# Shaping a helical minibinder against a bacterial hemerythrin-like protein

One isoleucine stands out in this site: a hydrophobic side chain on a helical face otherwise crowded with arginines and acidic residues. It belongs to the target, a bacterial hemerythrin-like domain-containing protein, and the binder is an 81-residue miniprotein. Nothing here is measured; every structure and effect is a prediction.

Target sequence: MLFTIGRKRHSEELVDLLLACHGRIRSFLEIAVSIGERPNVSEDEVADGSARVQRYFSEALPLHVEDEEQGVLPRLHGRSPDLDRALERMSEEHDRHVRPVRRLCELCAALRSEPGAAIVRVELAGVARRLRAELEPHLEAEELLVFPAIRSLLTVEEQQAIVRELRARRQAP

Starting binder: MSEEERKVRFYRNLFYRAWREFIRDNPFRFLGAGKGDREAFRSLRESFLRHFKRRFPDRIDPEDEELIEELVEEAMERIFF

Predicted starting complex, target first:
């Protein structure tokens, strides 16, 4: 029996989970940029930050992309021409960032092993800044066009099905 | 949708707008708080709350201060955990 005294809990919707994923994407991008740009980052911070950025972008980001492409997109497609264009652009942009993300992860792996490698840090800064510039308008478009459509066009049952898929995807062995 | 639900959505949206700006200025505090250090998480939350209230002075109802603190804690927990 769960016992709750003196705490308020607010219901959690699918969009709240997707926004949290976007918060994590933005946060790890800023780590990547900072590792590459900031002169006073210790080697321990470079190694640790690189490992965590690499893990996030190689393991967690693909799951978030699947949430959108396998959960959200099929349920929203066909409901309006403007939304369909936004969904098509979303999917195209996911494809376009695959290679920059892979390069980011390769540079992070190198810095995990050799955190004092100045040339690698310079290259990381360039890749991370370009990726940030590409991802930010992508995330904003989803937040402005796609996520409101989830709230307005999908039933509670449809949204809950996506949440179940999201959770199952993260628990697959 | 109830007025409470609309208000919760409103402050959650403001949270993510402020979070983007805050983390750009504080990336390594994000990294530190994510290591399970409860003092670092609490300190980051207090710093973020000051930023949030300063960032949106005309959008925050003073009567909602406790609600905002609860929503910010919930949103940060979702990001970190």
């Amino acid at each position: 029996m769960l016992f709750t005294i003196g705490r308020k809990r607010h219901s959690e919707e699918l969009v709240d989970l997707l926004l949290a994923c976007h918060g994590r994407i933005r946060s790890f991008l800023e780590i990547a940029v900072s590792i590459g740009e900031r002169p006073n980052v210790s080697e321990d911070e470079v190694a640790d930050g690189s490992a965590r950025v690499q893990r996030y972008f190689s393991e967690a980001l693909p799951l978030h992309v699947e949430d959108e492409e396998q959960g959200v997109l099929p349920r929203l497609h066909g409901r309006s021409p403007d939304l369909d264009r936004a969904l098509e652009r979303m999917s195209e942009e996911h494809d376009r960032h695959v290679r920059p993300v892979r390069r980011l992860c390769e540079l992070c792996a190198a810095l995990r092993s050799e955190p004092g490698a100045a040339i690698v840090r310079v290259e990381l800064a360039g890749v991370a800044r370009r990726l940030r510039a590409e991802l930010e308008p992508h995330l904003e478009a989803e937040e402005l066009l796609v996520f409101p459509a989830i709230r307005s066009l999908l039933t509670v049952e449809e949204q809950q099905a996506i949440v179940r898929e999201l959770r199952a995807r993260r628990q697959a062995p | 949708m109830s007025e409470e639900e609309r208000k919760v959505r409103f402050y959650r949206n403001l949270f993510y707008r402020a979070w983007r700006e805050f983390i750009r200025d504080n990336p390594f505090r994000f990294l530190g708080a994510g290591k399970g250090d409860r003092e670092a998480f609490r300190s980051l939350r207090e710093s973020f709350l000051r930023h949030f209230k300063r960032r949106f002075p005309d959008r925050i109802d003073p009567e909602d201060e406790e609600l905002i603190e609860e929503l910010v804690e919930e949103a940060m927990e979702r990001i970190f955990f």

The isoleucine is target I31, which meets binder P27, F30 and L31. The binder's first helix supplies most of the interface, with further contacts from its third. Each design is built on and compared with the best so far, which I call the reference.

## K35G

Should K35G be adopted, the target is predicted to be held about equally tightly. Binder K35 forms a salt bridge with target D48, whereas glycine only grazes target R52. That ion pair seems dispensable, but removing it gains nothing, so lysine stays.

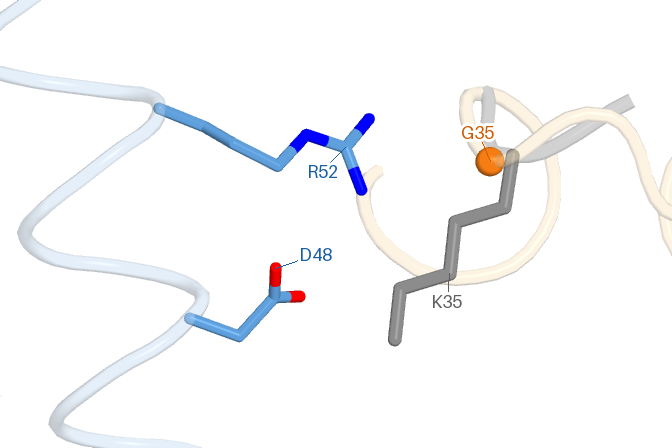
K35G beside target D48 and R52, with the old side chain gray, the new one orange and target residues blue. Here and below, any dashes link polar atoms that lie close in one sampled model; a bond that most other predictions lack is treated as absent in the text.

## E73R

Per the model, E73R probably leaves recognition intact. The glutamate, on the third helix, brushes target R7, and the arginine finds no steady partner. Binder R9 and R78 gain salt bridges to target E12 and D16, while binder L67, L71 and E74 stop packing on target H10. These shifts may offset each other, and the reference stands.

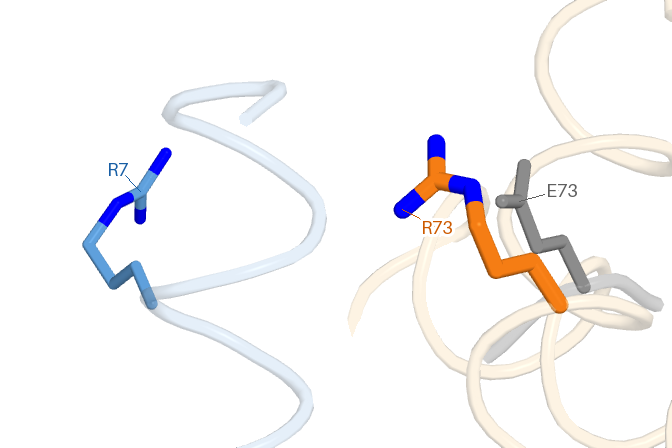
E73R with target R7.

## R24T and F28Y

The R24T/F28Y variant is predicted to perform worse than the reference. Binder R24 lies against target E30, which the shorter threonine hardly reaches. Binder F28 rests on target S34, I35 and V41, whereas tyrosine packs on target R38 instead. Either loss could be responsible, and neither mutation is kept.

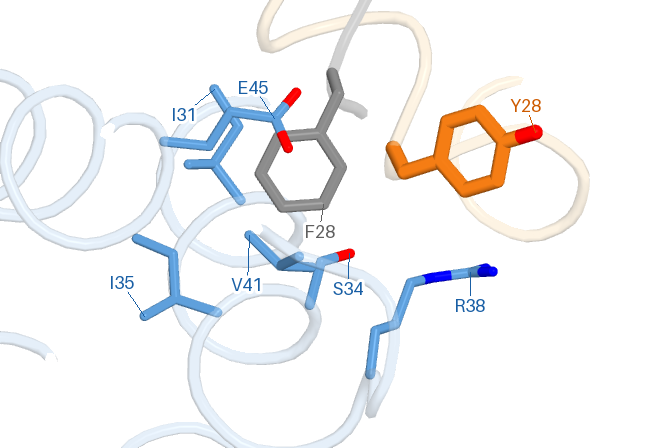
F28Y among target I31, S34, I35, R38, V41 and E45.

## R12N

The binder with R12N is expected to match the reference. Binder R12 packs and forms a salt bridge with target D16, and hydrogen-bonds to the backbone of target S11. Asparagine keeps only a glancing touch on D16, so the arginine's contacts apparently bring little net benefit. The reference is unchanged.

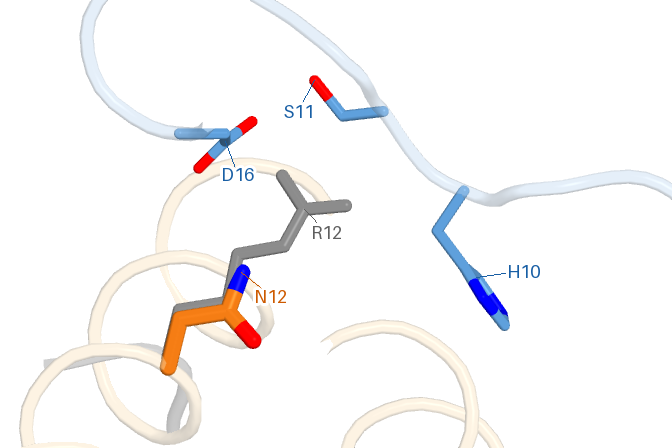
R12N near target H10, S11 and D16.

## R12Q

Of the reference and the R12Q variant, the better predicted binder is the variant. Glutamine gives up the same arginine contacts and just skims target D16 and R151, while the third helix loses its packing on target H10. The contacts don't explain the gain. Asparagine also removes the charge without helping, so glutamine's extra length may matter. R12Q is carried forward.

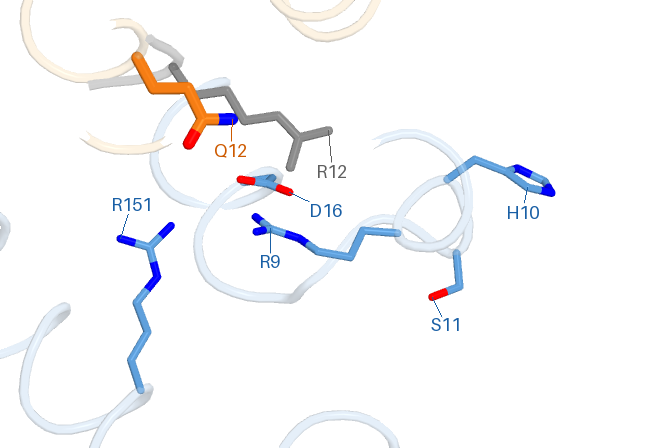
R12Q with target R9, H10, S11, D16 and R151.

## S2D and R24M

Should S2D and R24M be adopted, the model expects the target to be held more weakly. Binder position 2, in a loop, has no steady contact either way. In the current reference, binder R24 forms a salt bridge with target E30, despite the like charge of target R132 nearby. Methionine keeps the packing on E30 but cannot pair with its charge, and binder R20 loses a salt bridge to target E140. I suspect position 24, though it isn't isolated. Both mutations are dropped.

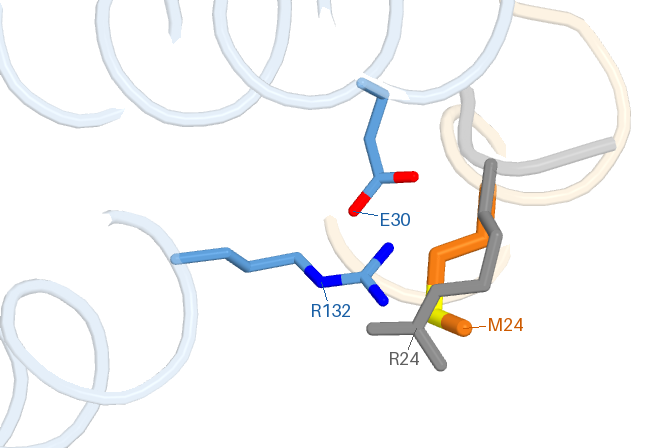
R24M with target E30 and R132.

## P27L and F30E

Per the model, P27L with F30E probably impairs recognition severely. Binder P27 packs on target I31, S34 and R38, and binder F30 on target S27, F28 and I31. The variant cannot be placed on the target with confidence, so there are no new contacts to read. A carboxylate could be costly on this hydrophobic patch, and leucine may crowd it. The reference stands.

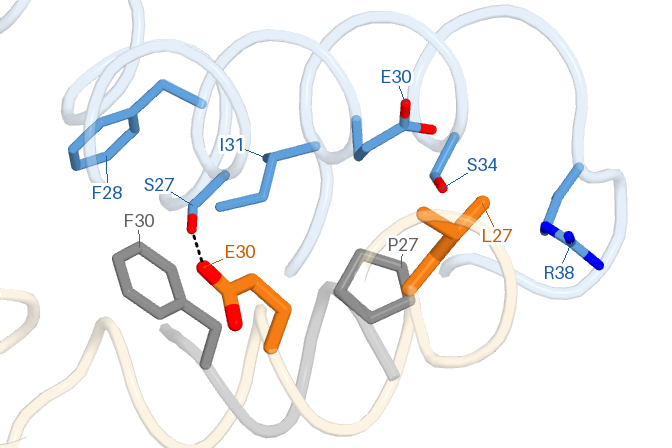
P27L and F30E with target S27, F28, E30, I31, S34 and R38.

## V8R and G32K

The V8R/G32K variant performs better than the reference in the prediction. Neither first-helix position makes steady contact with the target, before or after. Elsewhere, binder Q12 gains packing on target L19 and binder F28 on target E45, while binder I23 loses target E30. The effect may be indirect, perhaps because lysine favors a helix more than glycine does, but neither mutation can be credited alone. Both are kept.

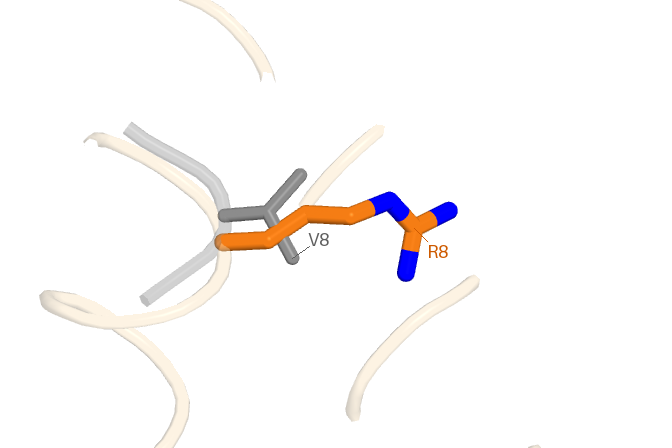
V8R, with no target residue close enough to be drawn.

## R9Y

The binder with R9Y is predicted to match the reference. Binder R9 packs against target R151, positive against positive. Tyrosine keeps the packing without the repulsion, and also packs on and hydrogen-bonds to target E13. The chemistry looks more comfortable, yet brings no evident advantage, so arginine remains.

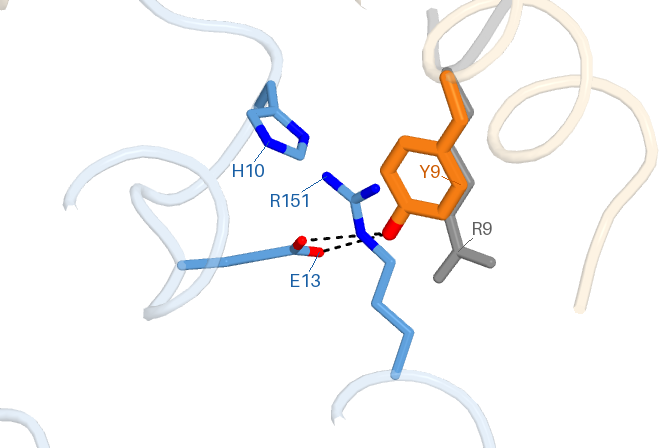
R9Y near target H10, E13 and R151.

## E74I

Between the reference and the E74I variant, the model prefers neither. Binder E74 touches target H10 in the starting design but by now has no steady partner, and isoleucine finds none either. A hydrophobic side chain presumably has nothing to bury against here, and it is not adopted.

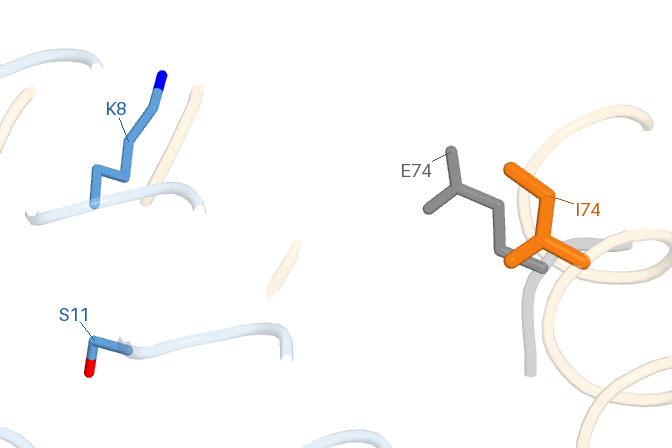
E74I with target K8 and S11.

## R24K and F30L

Should R24K and F30L be adopted, the predicted hold on the target stays about the same. Lysine reproduces arginine's packing and salt bridge with target E30. Leucine stays on target S27 and I31 but no longer reaches target F28. Binder I23 gains some packing, while binder Y16 and R20 lose some. Preserving the charge at 24 and the hydrophobicity at 30 seems sufficient, and the reference stays.

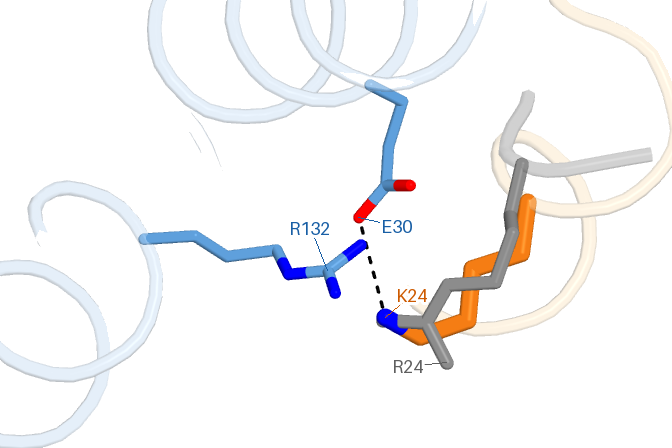
R24K with target E30 and R132.

## R20D and L31N

Per the model, R20D with L31N probably preserves recognition. Binder R20 pairs with target E136 but sits against the positive target R26; aspartate switches partners and pairs with R26. Binder L31 packs on target I31 and R52, while asparagine keeps the I31 contact and adds side-chain hydrogen bonds to target D48 and R52. Each looks like an even trade, though they are tested only together. Neither is kept.

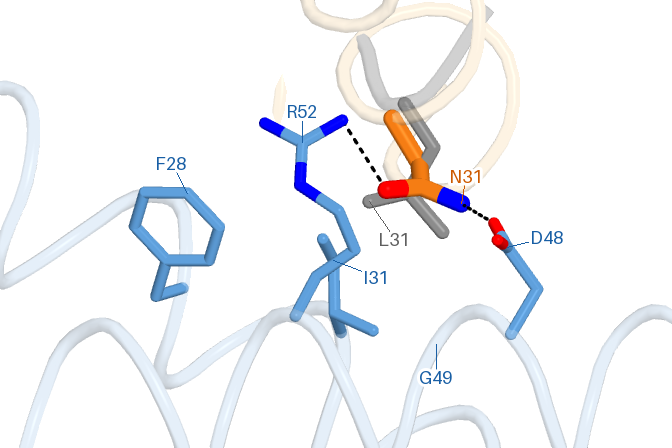
L31N among target F28, I31, D48, G49 and R52.

## Y16Q and R24L

The Y16Q/R24L variant is computed to perform worse than the reference. Binder Y16 covers target L19, A20 and G23 and hydrogen-bonds to the A20 backbone. Glutamine retains only L19, adding a hydrogen bond to target R26. Leucine at binder 24 packs on target E30 without the salt bridge. The lost ring and the lost charge are both plausible causes, and the reference stands.

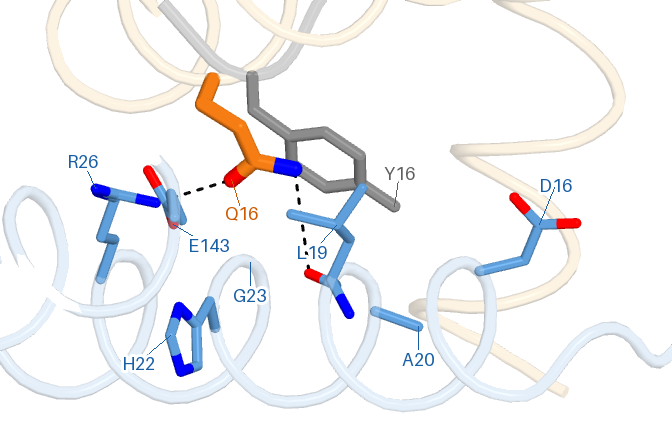
Y16Q with target D16, L19, A20, G23 and R26.

## R24Y and R78H

The binder with R24Y and R78H is expected to underperform the reference. Tyrosine leaves target E30 for target V33, S34 and E37, hydrogen-bonding to the last two. Histidine trades binder R78's packing on target D16 for target S11 and A20, keeping the backbone hydrogen bond to target R24. Binder Q12 also loses its contacts with target D16, L19 and R151. The new contacts seemingly fail to compensate, and both mutations are dropped.

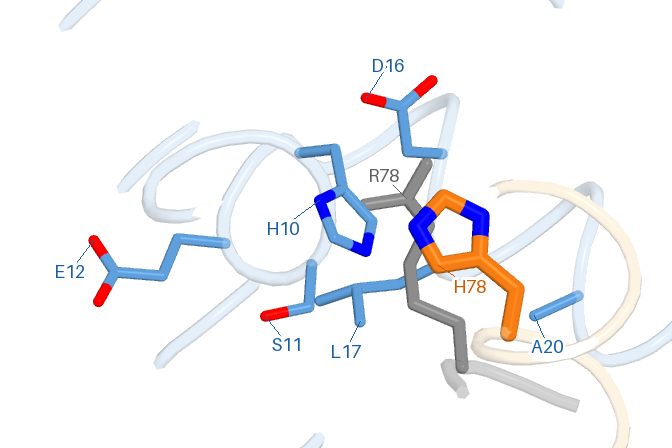
R78H near target S11, E12, D16, L17 and A20.

## P27A and G34S

Set against the reference, the P27A/G34S variant is the better predicted binder. Alanine keeps proline's contact with target I31, exchanging target S34 and R38 for E30. Binder G34 only grazes target R52, whereas serine hydrogen-bonds to it through both side chain and backbone, although binder L31 loses its own backbone bond to R52. Replacing proline and glycine may also steady the helix. The credit can't be divided, and both are carried forward.

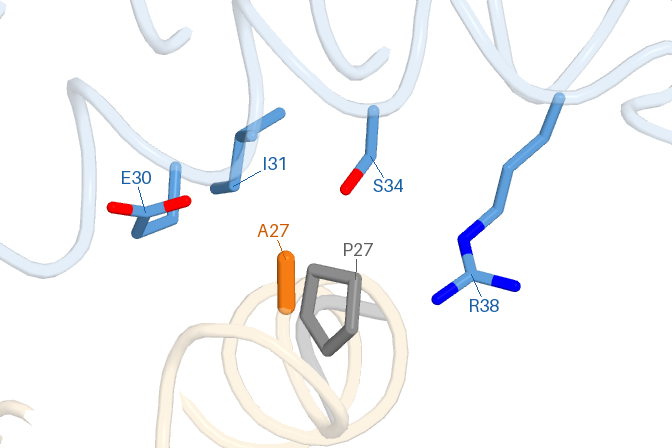
P27A with target E30, I31, S34 and R38.

## F28Y and F30Q

Should F28Y and F30Q be adopted, the target is predicted to be held far more weakly. Tyrosine hydrogen-bonds to target E45 and stays on V41, but again leaves target S34 and I35 for R38. Glutamine hydrogen-bonds to target S27 and still touches I31, but loses target F28. Binder A27 also comes off target I31. The new hydrogen bonds probably cannot repay the lost hydrophobic packing, and the reference stands.

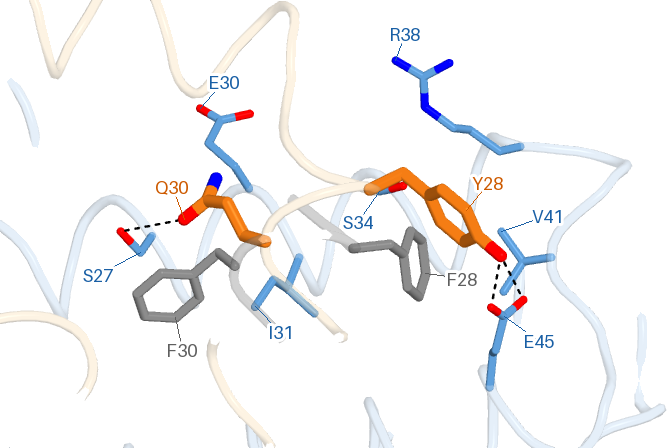
F28Y and F30Q with target S27, E30, I31, S34, R38, V41 and E45.

## The final design and what the target wants

The best design carries V8R, R12Q, P27A, G32K and G34S. It is predicted to bind far better than the start, with a confidently modelled interface.

Final binder: MSEEERKRRFYQNLFYRAWREFIRDNAFRFLKASKGDREAFRSLRESFLRHFKRRFPDRIDPEDEELIEELVEEAMERIFF

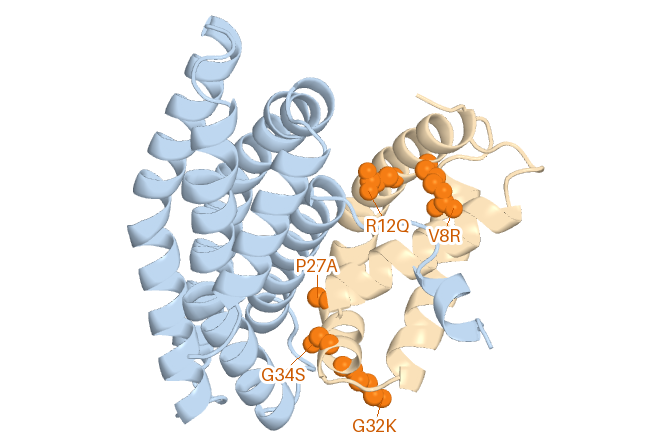
The final complex, target pale blue and binder pale orange, with side chains that differ from the start as orange spheres.

The predictions favor a hydrophobic center over target F28, I31, I35 and V41: phenylalanine at binder 28, and phenylalanine or leucine at 30. Beside it, they favor alanine at binder 27 together with serine at 34, which bonds to target R52. Binder 24 does best as arginine or lysine facing target E30, since every design with a neutral residue there fares worse, albeit always with a second mutation.

Farther along, the model prefers glutamine at binder 12, near target D16 and R151. It retains binder Y16 over target L19 and A20, and the backbone hydrogen bonds from binder R78 and I79 to target R24. The basic pair at binder 8 and 32 helps without steady target contact, while positions 9, 35, 73 and 74 tolerate the substitutions tried.

Above all, the predictions argue against polar or charged residues at binder 30, against tyrosine at 28 and against losing the positive charge at 24, though each of these lessons rests on paired mutations.